Client: The target is a zinc-ribbon domain-containing protein from Streptomyces: MGYELRAQYAEGASPSSAGPLLEIWHMTEEGETQALCGRRLDPAAWTQPSTAWGTPAADPFCRECGVRYLRMGVG

The starting nanobody is: QVQLQESGGGLVQPGGSLRLSCAASGFTFSKYVMHWVRQAPGEGREWVSGIMPGGSFKDYADSVKGRFTIARDNVKNTLYLLMDSLKSDDTAVYYCAKRDGYLGTYQPIHSHSWGQGTQVTVSS

Modelled complex:
């Protein structure tokens, strides 16, 4: 088990819309739809491997998800 | 065997600067989240800063934000902490910590590997 990135689309857009507008990437546990920041995401949203984090492929990204992931296990 | 060796600590006056280093071996350094954690005498451990494997995403405890800079060199397998504007409250043993697992894996909350620490003392 690991983590993956899942898209949040602009208000009113969806992955099934003609030309959906990506708003931001979030980090979730693999197969989960609730992001580390707490936001619920569309189960059908685009995903990509967590290795895309910090690259142009995952830009823009949710800073809160990054902070939550970074601070895991520190106390 | 994971090995983390901190260095660069010492005695410094308030307002001074230090650079800590942590030499890492026994694992693929570039794949892991790394942290600095400190412990003052008689206190619990305090998280200071963390940095993602790629090196560009990082964060700091509020008590050090704006004064400390974390960095990593994935070629030299070395973690750094640049400390500026040091205060007496920064006096502690500073530990380099490797988070278990790497980006893309499930990680238990309390599993970290630690170095032996380097003493930083800020006094006039």

How does it sit?

Consultant: Every structure and outcome here is computed, with nothing measured. Numbering runs sequentially along each chain, without an antibody scheme.

The binder covers the target helix around R63 to R71. In CDR2, M52 rests on target W53, Y69 and L70, F57 lies across target F61, R63, G66, V67 and L70, and D59 forms a salt bridge with target R71. Framework W47 and Y60 also meet that arginine. In CDR3, R99 and L103 contact target Y69, and I109 reaches target G73.

Client: Taking that as the parent sequence, what does R99L/I109L do?

Consultant: It is predicted to destabilize the complex. R99 hydrogen-bonds to the backbone of target Y69 and packs against target Y69 and M72, while I109 pairs backbones with target G73. A leucine side chain cannot donate arginine's hydrogen bond, a plausible cost, but the variant has no reliable pose.

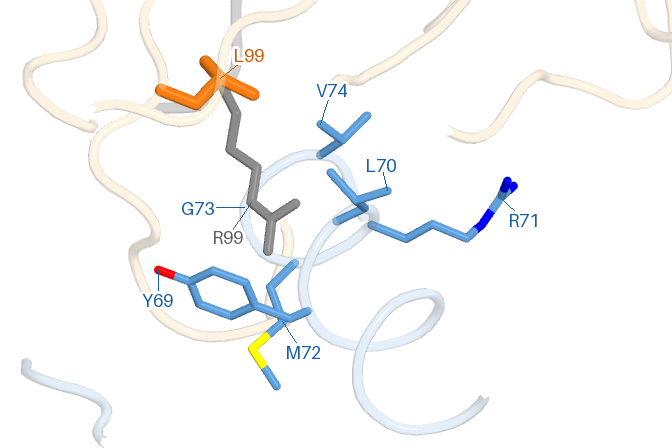
R99L beside target Y69 to V74, with the old side chain gray, the new one orange and target residues blue. In every panel, a dashed line is a polar contact in that particular model; some don't hold up in repeat predictions, and the text doesn't count them.

Client: And G55E/I109G?

Consultant: Predicted binding is essentially unchanged. Position 55 in CDR2 makes no lasting contact either way. G109 lets go of target G73, but binder Q107 gains a hydrogen bond to the backbone of target M1 and binder H112 meets target V74, perhaps compensating.

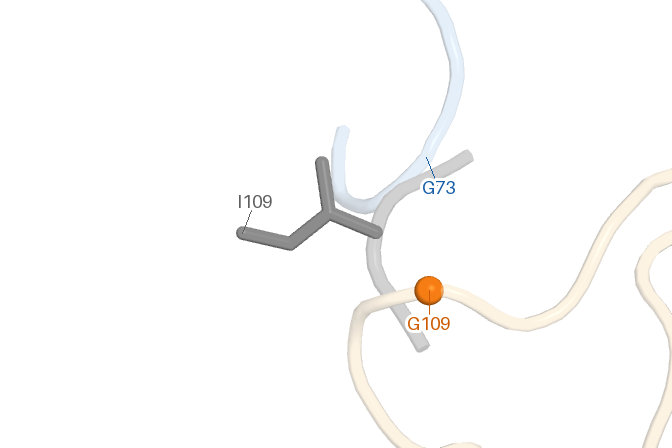
I109G near target G73.

Client: What about H35V/R99Y?

Consultant: This is a poorer predicted binder. H35 in CDR1 only grazes target L70 and V74, whereas R99 bonds to the target backbone. A rigid tyrosine may not reproduce that reach, though the new pose is uncertain and either mutation could matter.

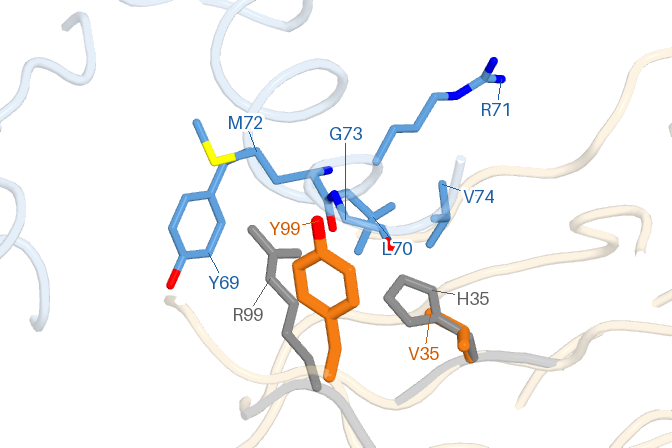
H35V/R99Y laid onto the parent's pose, by target Y69 to V74.

Client: How does M52T/F57D fare?

Consultant: The pair is predicted to destabilize the complex. Both original side chains cover a largely hydrophobic patch around target L70. No dependable placement emerges, but a short threonine and a charged aspartate would probably cover it poorly.

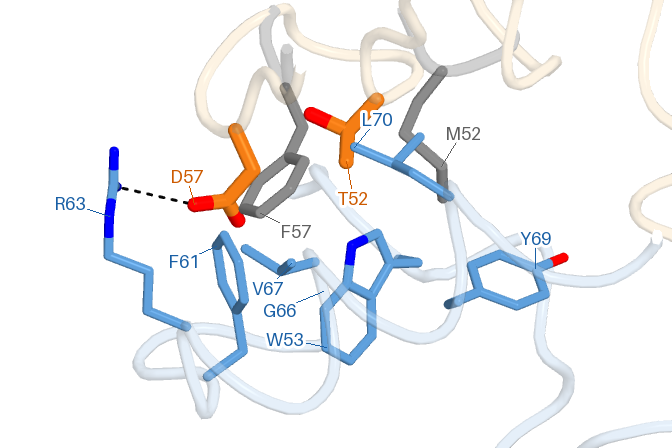
M52T/F57D among target W53, F61, V67, Y69 and L70.

Client: And G104L/I109T?

Consultant: Predicted stability stays about level. In the parent's CDR3, G104 brushes the target's N-terminus, S50 and Y69, and I109 bonds to target G73. The variant cannot be placed reliably, so contacts do not explain the tie.

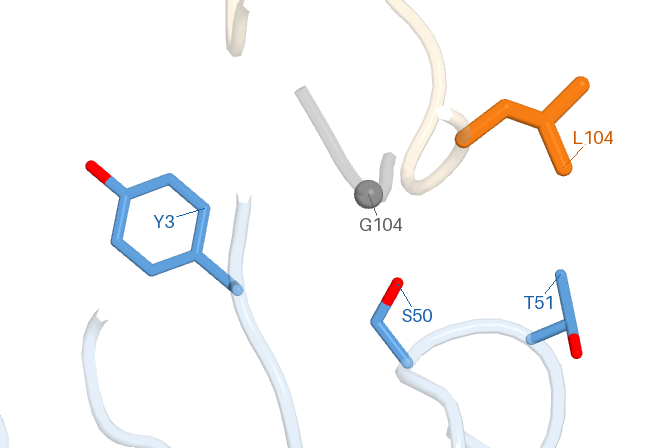
G104L near target Y3, S50 and T51.

Client: What comes of G50N/Y102G?

Consultant: It makes a poorer predicted binder. G50 in CDR2 lightly touches target L70, as Y102 in CDR3 does target Y69. Asparagine might crowd the interface, or glycine loosen the loop, but the new arrangement is unresolved.

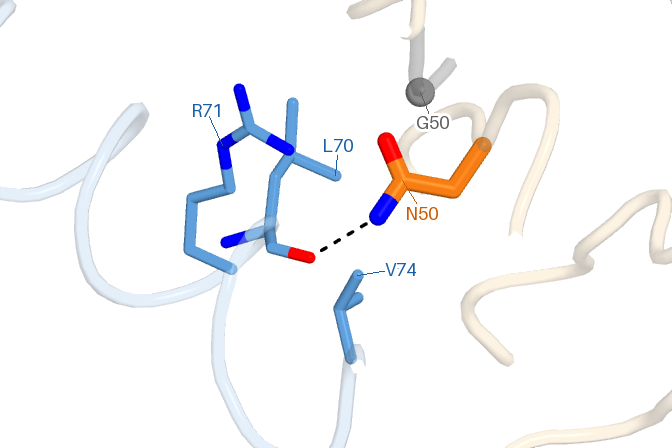
G50N beside target L70, R71 and V74.

Client: What about R99Q/Y106M?

Consultant: These mutations are predicted to destabilize the complex. Y106 in CDR3 only skims target M1 and Y3. Glutamine is shorter than R99 and may miss the backbone of target Y69, although there is no trustworthy pose to confirm this.

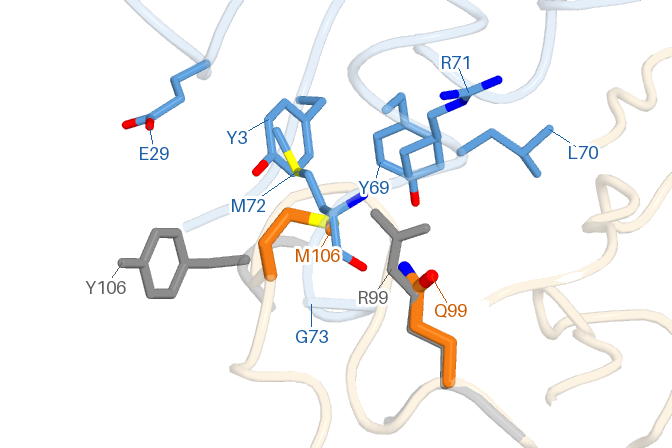
R99Q/Y106M laid onto the parent's pose, near target Y3, E29, Y69 and M72.

Client: And D59V/R99Y?

Consultant: The variant is a poorer predicted binder. It removes the side chains that supply the salt bridge to target R71 and the hydrogen bond to target Y69. Where their replacements sit is unclear.

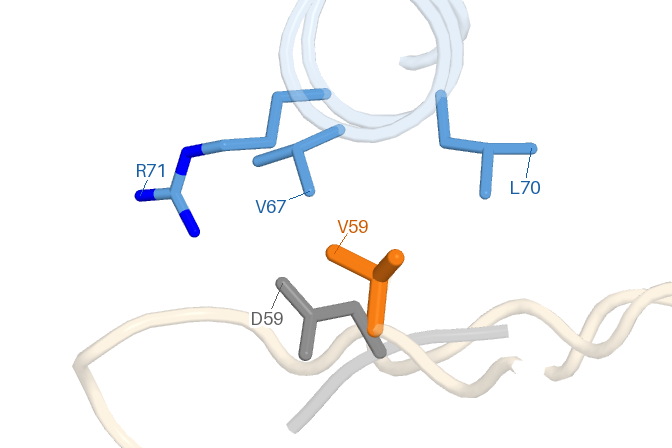
D59V by target V67, L70 and R71.

Client: How about V33L/D59M?

Consultant: That is predicted to destabilize the complex too. V33 in CDR1 sits at the edge of target Y69 and L70, where leucine might be too bulky, and methionine cannot pair with the charge of target R71. With two mutations and no settled pose, the cause stays open.

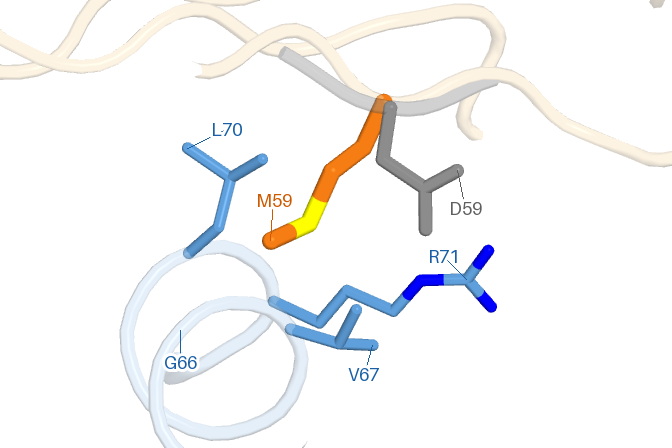
D59M laid onto the parent's pose, by target G66, V67, L70 and R71.

Client: What does R99H/Y106F give?

Consultant: A poorer predicted binder, with uncertain placement. Phenylalanine keeps the ring that grazes target M1 and Y3, so histidine's shorter reach toward target Y69 seems the likelier cause.

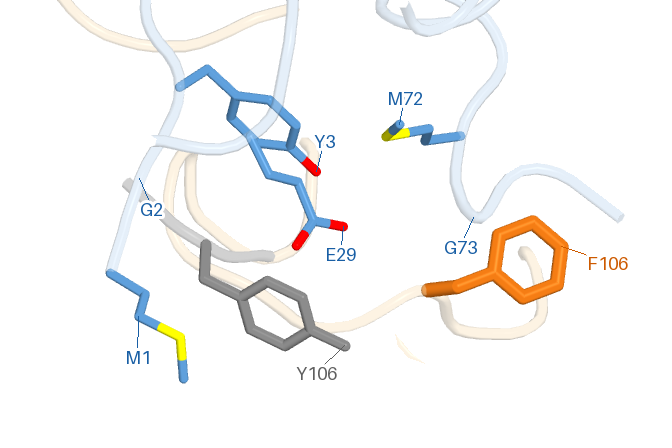
Y106F laid onto the parent's pose, near target M1, G2, Y3 and E29.

Client: And Y106R/H110V?

Consultant: This is a far better predicted binder and becomes the parent sequence. The pose shifts, and in place of tyrosine's glancing contact, R106 makes backbone-to-backbone hydrogen bonds with target M1 and G2. Where H110 has no steady partner, V110 packs against target M72 and G73, and binder H112 gains target V74. CDR3 thus engages both ends of the target chain, which may explain the gain, though neither mutation can be credited alone.

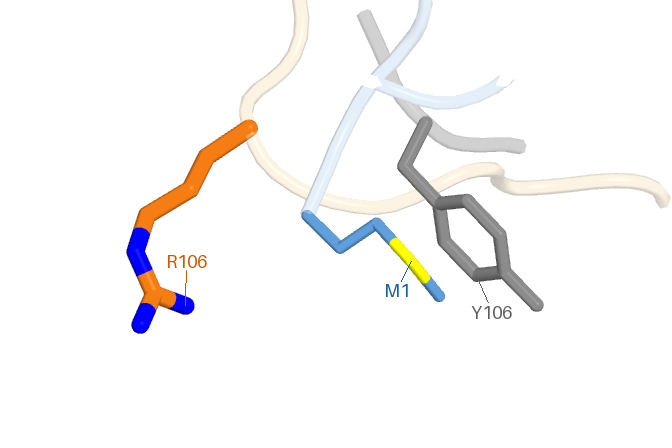
Y106R near target M1, with the old binder laid onto the new pose.

Client: What about G54N/L103F?

Consultant: It is predicted to stabilize the complex, and both mutations carry forward. Binder position 54, previously unengaged, now hydrogen-bonds to the backbone of target W53. F103 keeps leucine's contacts with target W53 and Y69 and adds target M27 and S50, suggesting that a broad ring fills this aromatic site better. Nearby CDR2 contacts rearrange, and R106 loses its bond to target G2.

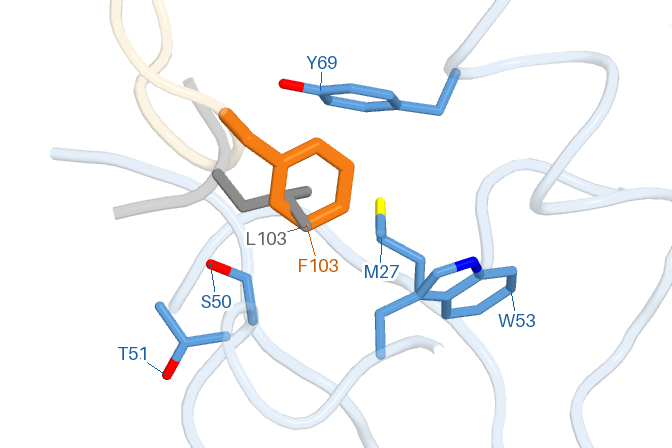
L103F among target M27, S50, W53 and Y69.

Client: How does D59P/V110N compare?

Consultant: It is a poorer predicted binder. D59, by now salt-bridged to target R63 and R71, gives way to a proline against target V67 and L70. N110 keeps target M72 but loses G73, and binder N54 loses its hydrogen bond. Proline may distort CDR2, and polar asparagine may suit the target's methionine less well.

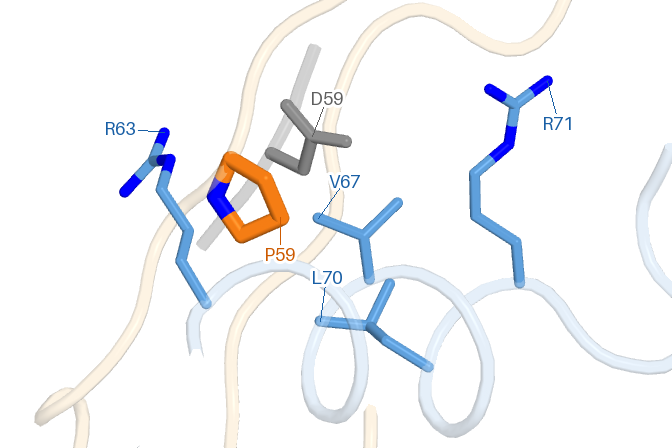
D59P by target R63, V67, L70 and R71.

Client: And D59L/Y102E?

Consultant: This pair is predicted to stabilize the complex, giving a new parent sequence. L59 trades the salt bridges for packing against target V67 and R71, while E102, like the tyrosine, hardly meets target Y69. Binder M52 regains target W53, and binder Y60 loses its bond to target R71. Nonpolar packing may outweigh exposed charge pairs here, but E102 could also contribute.

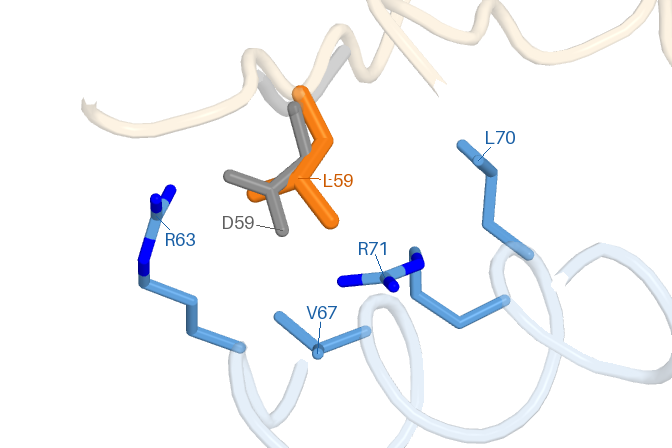
D59L by target R63, V67, L70 and R71.

Client: What does H35A/L59I do?

Consultant: It is predicted to destabilize the complex. H35 in this parent rests against target L70 and V74, and alanine loses both contacts. I59 keeps leucine's partners and adds target L70, so the gap at position 35 is the more plausible cost.

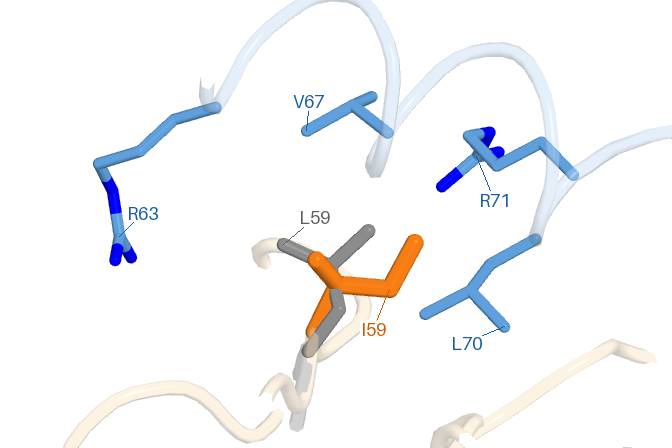
L59I by target R63, V67, L70 and R71.

Client: How about F57R/G104S?

Consultant: That is a far poorer predicted binder, with no reliable pose. F57 lies along the target helix, where arginine would bring positive charge near target R63. The backbone of G104 now hydrogen-bonds to target Y3 and Y69, a close fit that even serine might disturb.

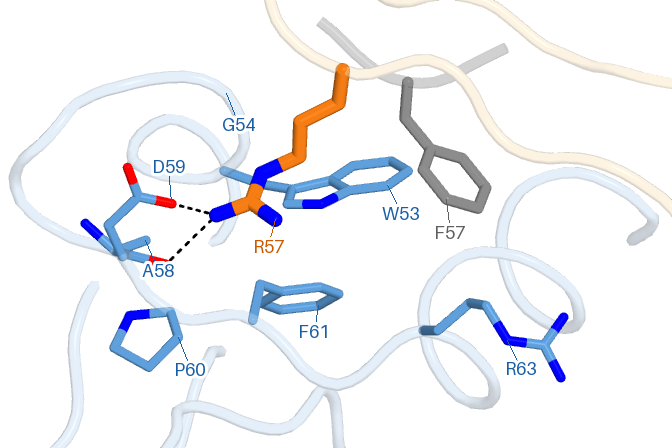
F57R near target W53, G54, F61 and R63.

Client: And I51V/V110Y?

Consultant: The result is a poorer predicted binder. Position 51 in CDR2 just brushes target L70 either way. Y110 keeps target M72 and gains a hydrogen bond to target Y3, but loses target G73. Compact valine may fit this loop better.

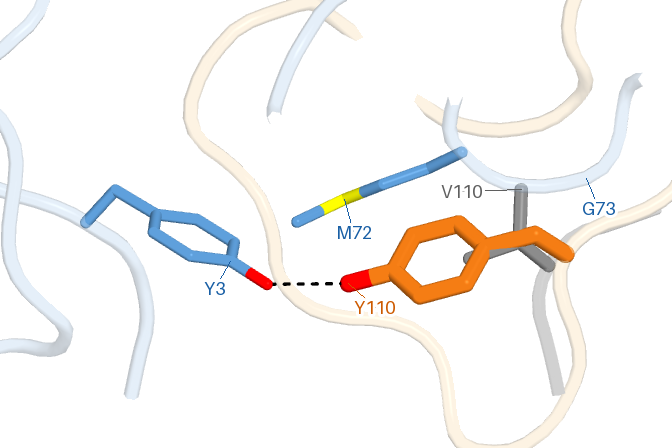
V110Y beside target Y3, M72 and G73.

Client: What about M52H/R99H?

Consultant: It is predicted to destabilize the complex severely. M52 spans target W53, G66, Y69 and L70, and R99 holds target Y69 and M72. The histidines cannot be located with confidence, but short polar rings probably replace these long, flexible chains badly.

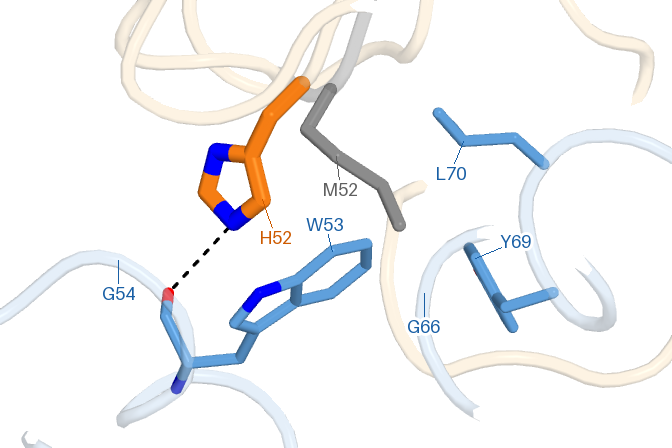
M52H among target W53, G66, Y69 and L70.

Client: Which design comes out best overall?

Consultant: The one carrying G54N/D59L/Y102E/L103F/Y106R/H110V, a far better predicted binder than the start, with a confidently modelled interface: QVQLQESGGGLVQPGGSLRLSCAASGFTFSKYVMHWVRQAPGEGREWVSGIMPNGSFKLYADSVKGRFTIARDNVKNTLYLLMDSLKSDDTAVYYCAKRDGEFGTRQPIVSHSWGQGTQVTVSS

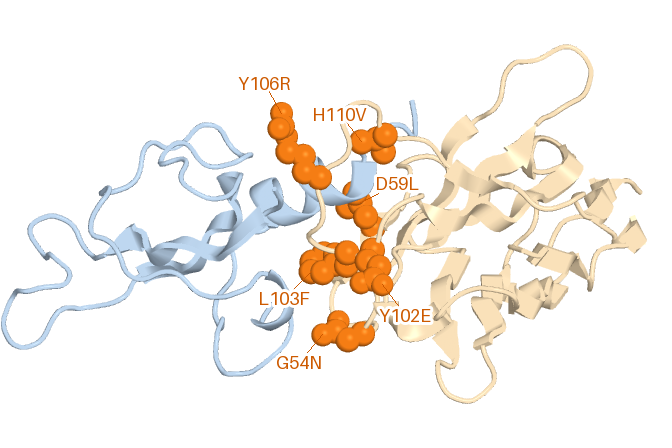
The whole final complex, target pale blue and binder pale orange, with side chains that differ from the start as orange spheres.

Client: So what does this target want from a binder?

Consultant: The predictions favor hydrophobic cover for the target helix from M52, F57 and L59, with H35 and W47 beside target V74. They favor an aromatic F103 against target W53 and Y69, and hydrogen bonds to the target backbone from N54 and the long R99. At the target's chain ends, they favor a compact V110 against M72 and G73, and backbone pairing through G104 and R106, the latter also forming a salt bridge with target E29 in the final model.

They argue against polar or charged replacements at binder positions 52 and 57, alanine at 35, proline at 59, and asparagine or tyrosine at 110. Every variant that replaces R99 also fares worse. Since the mutations all come in pairs, each single-position preference remains an inference.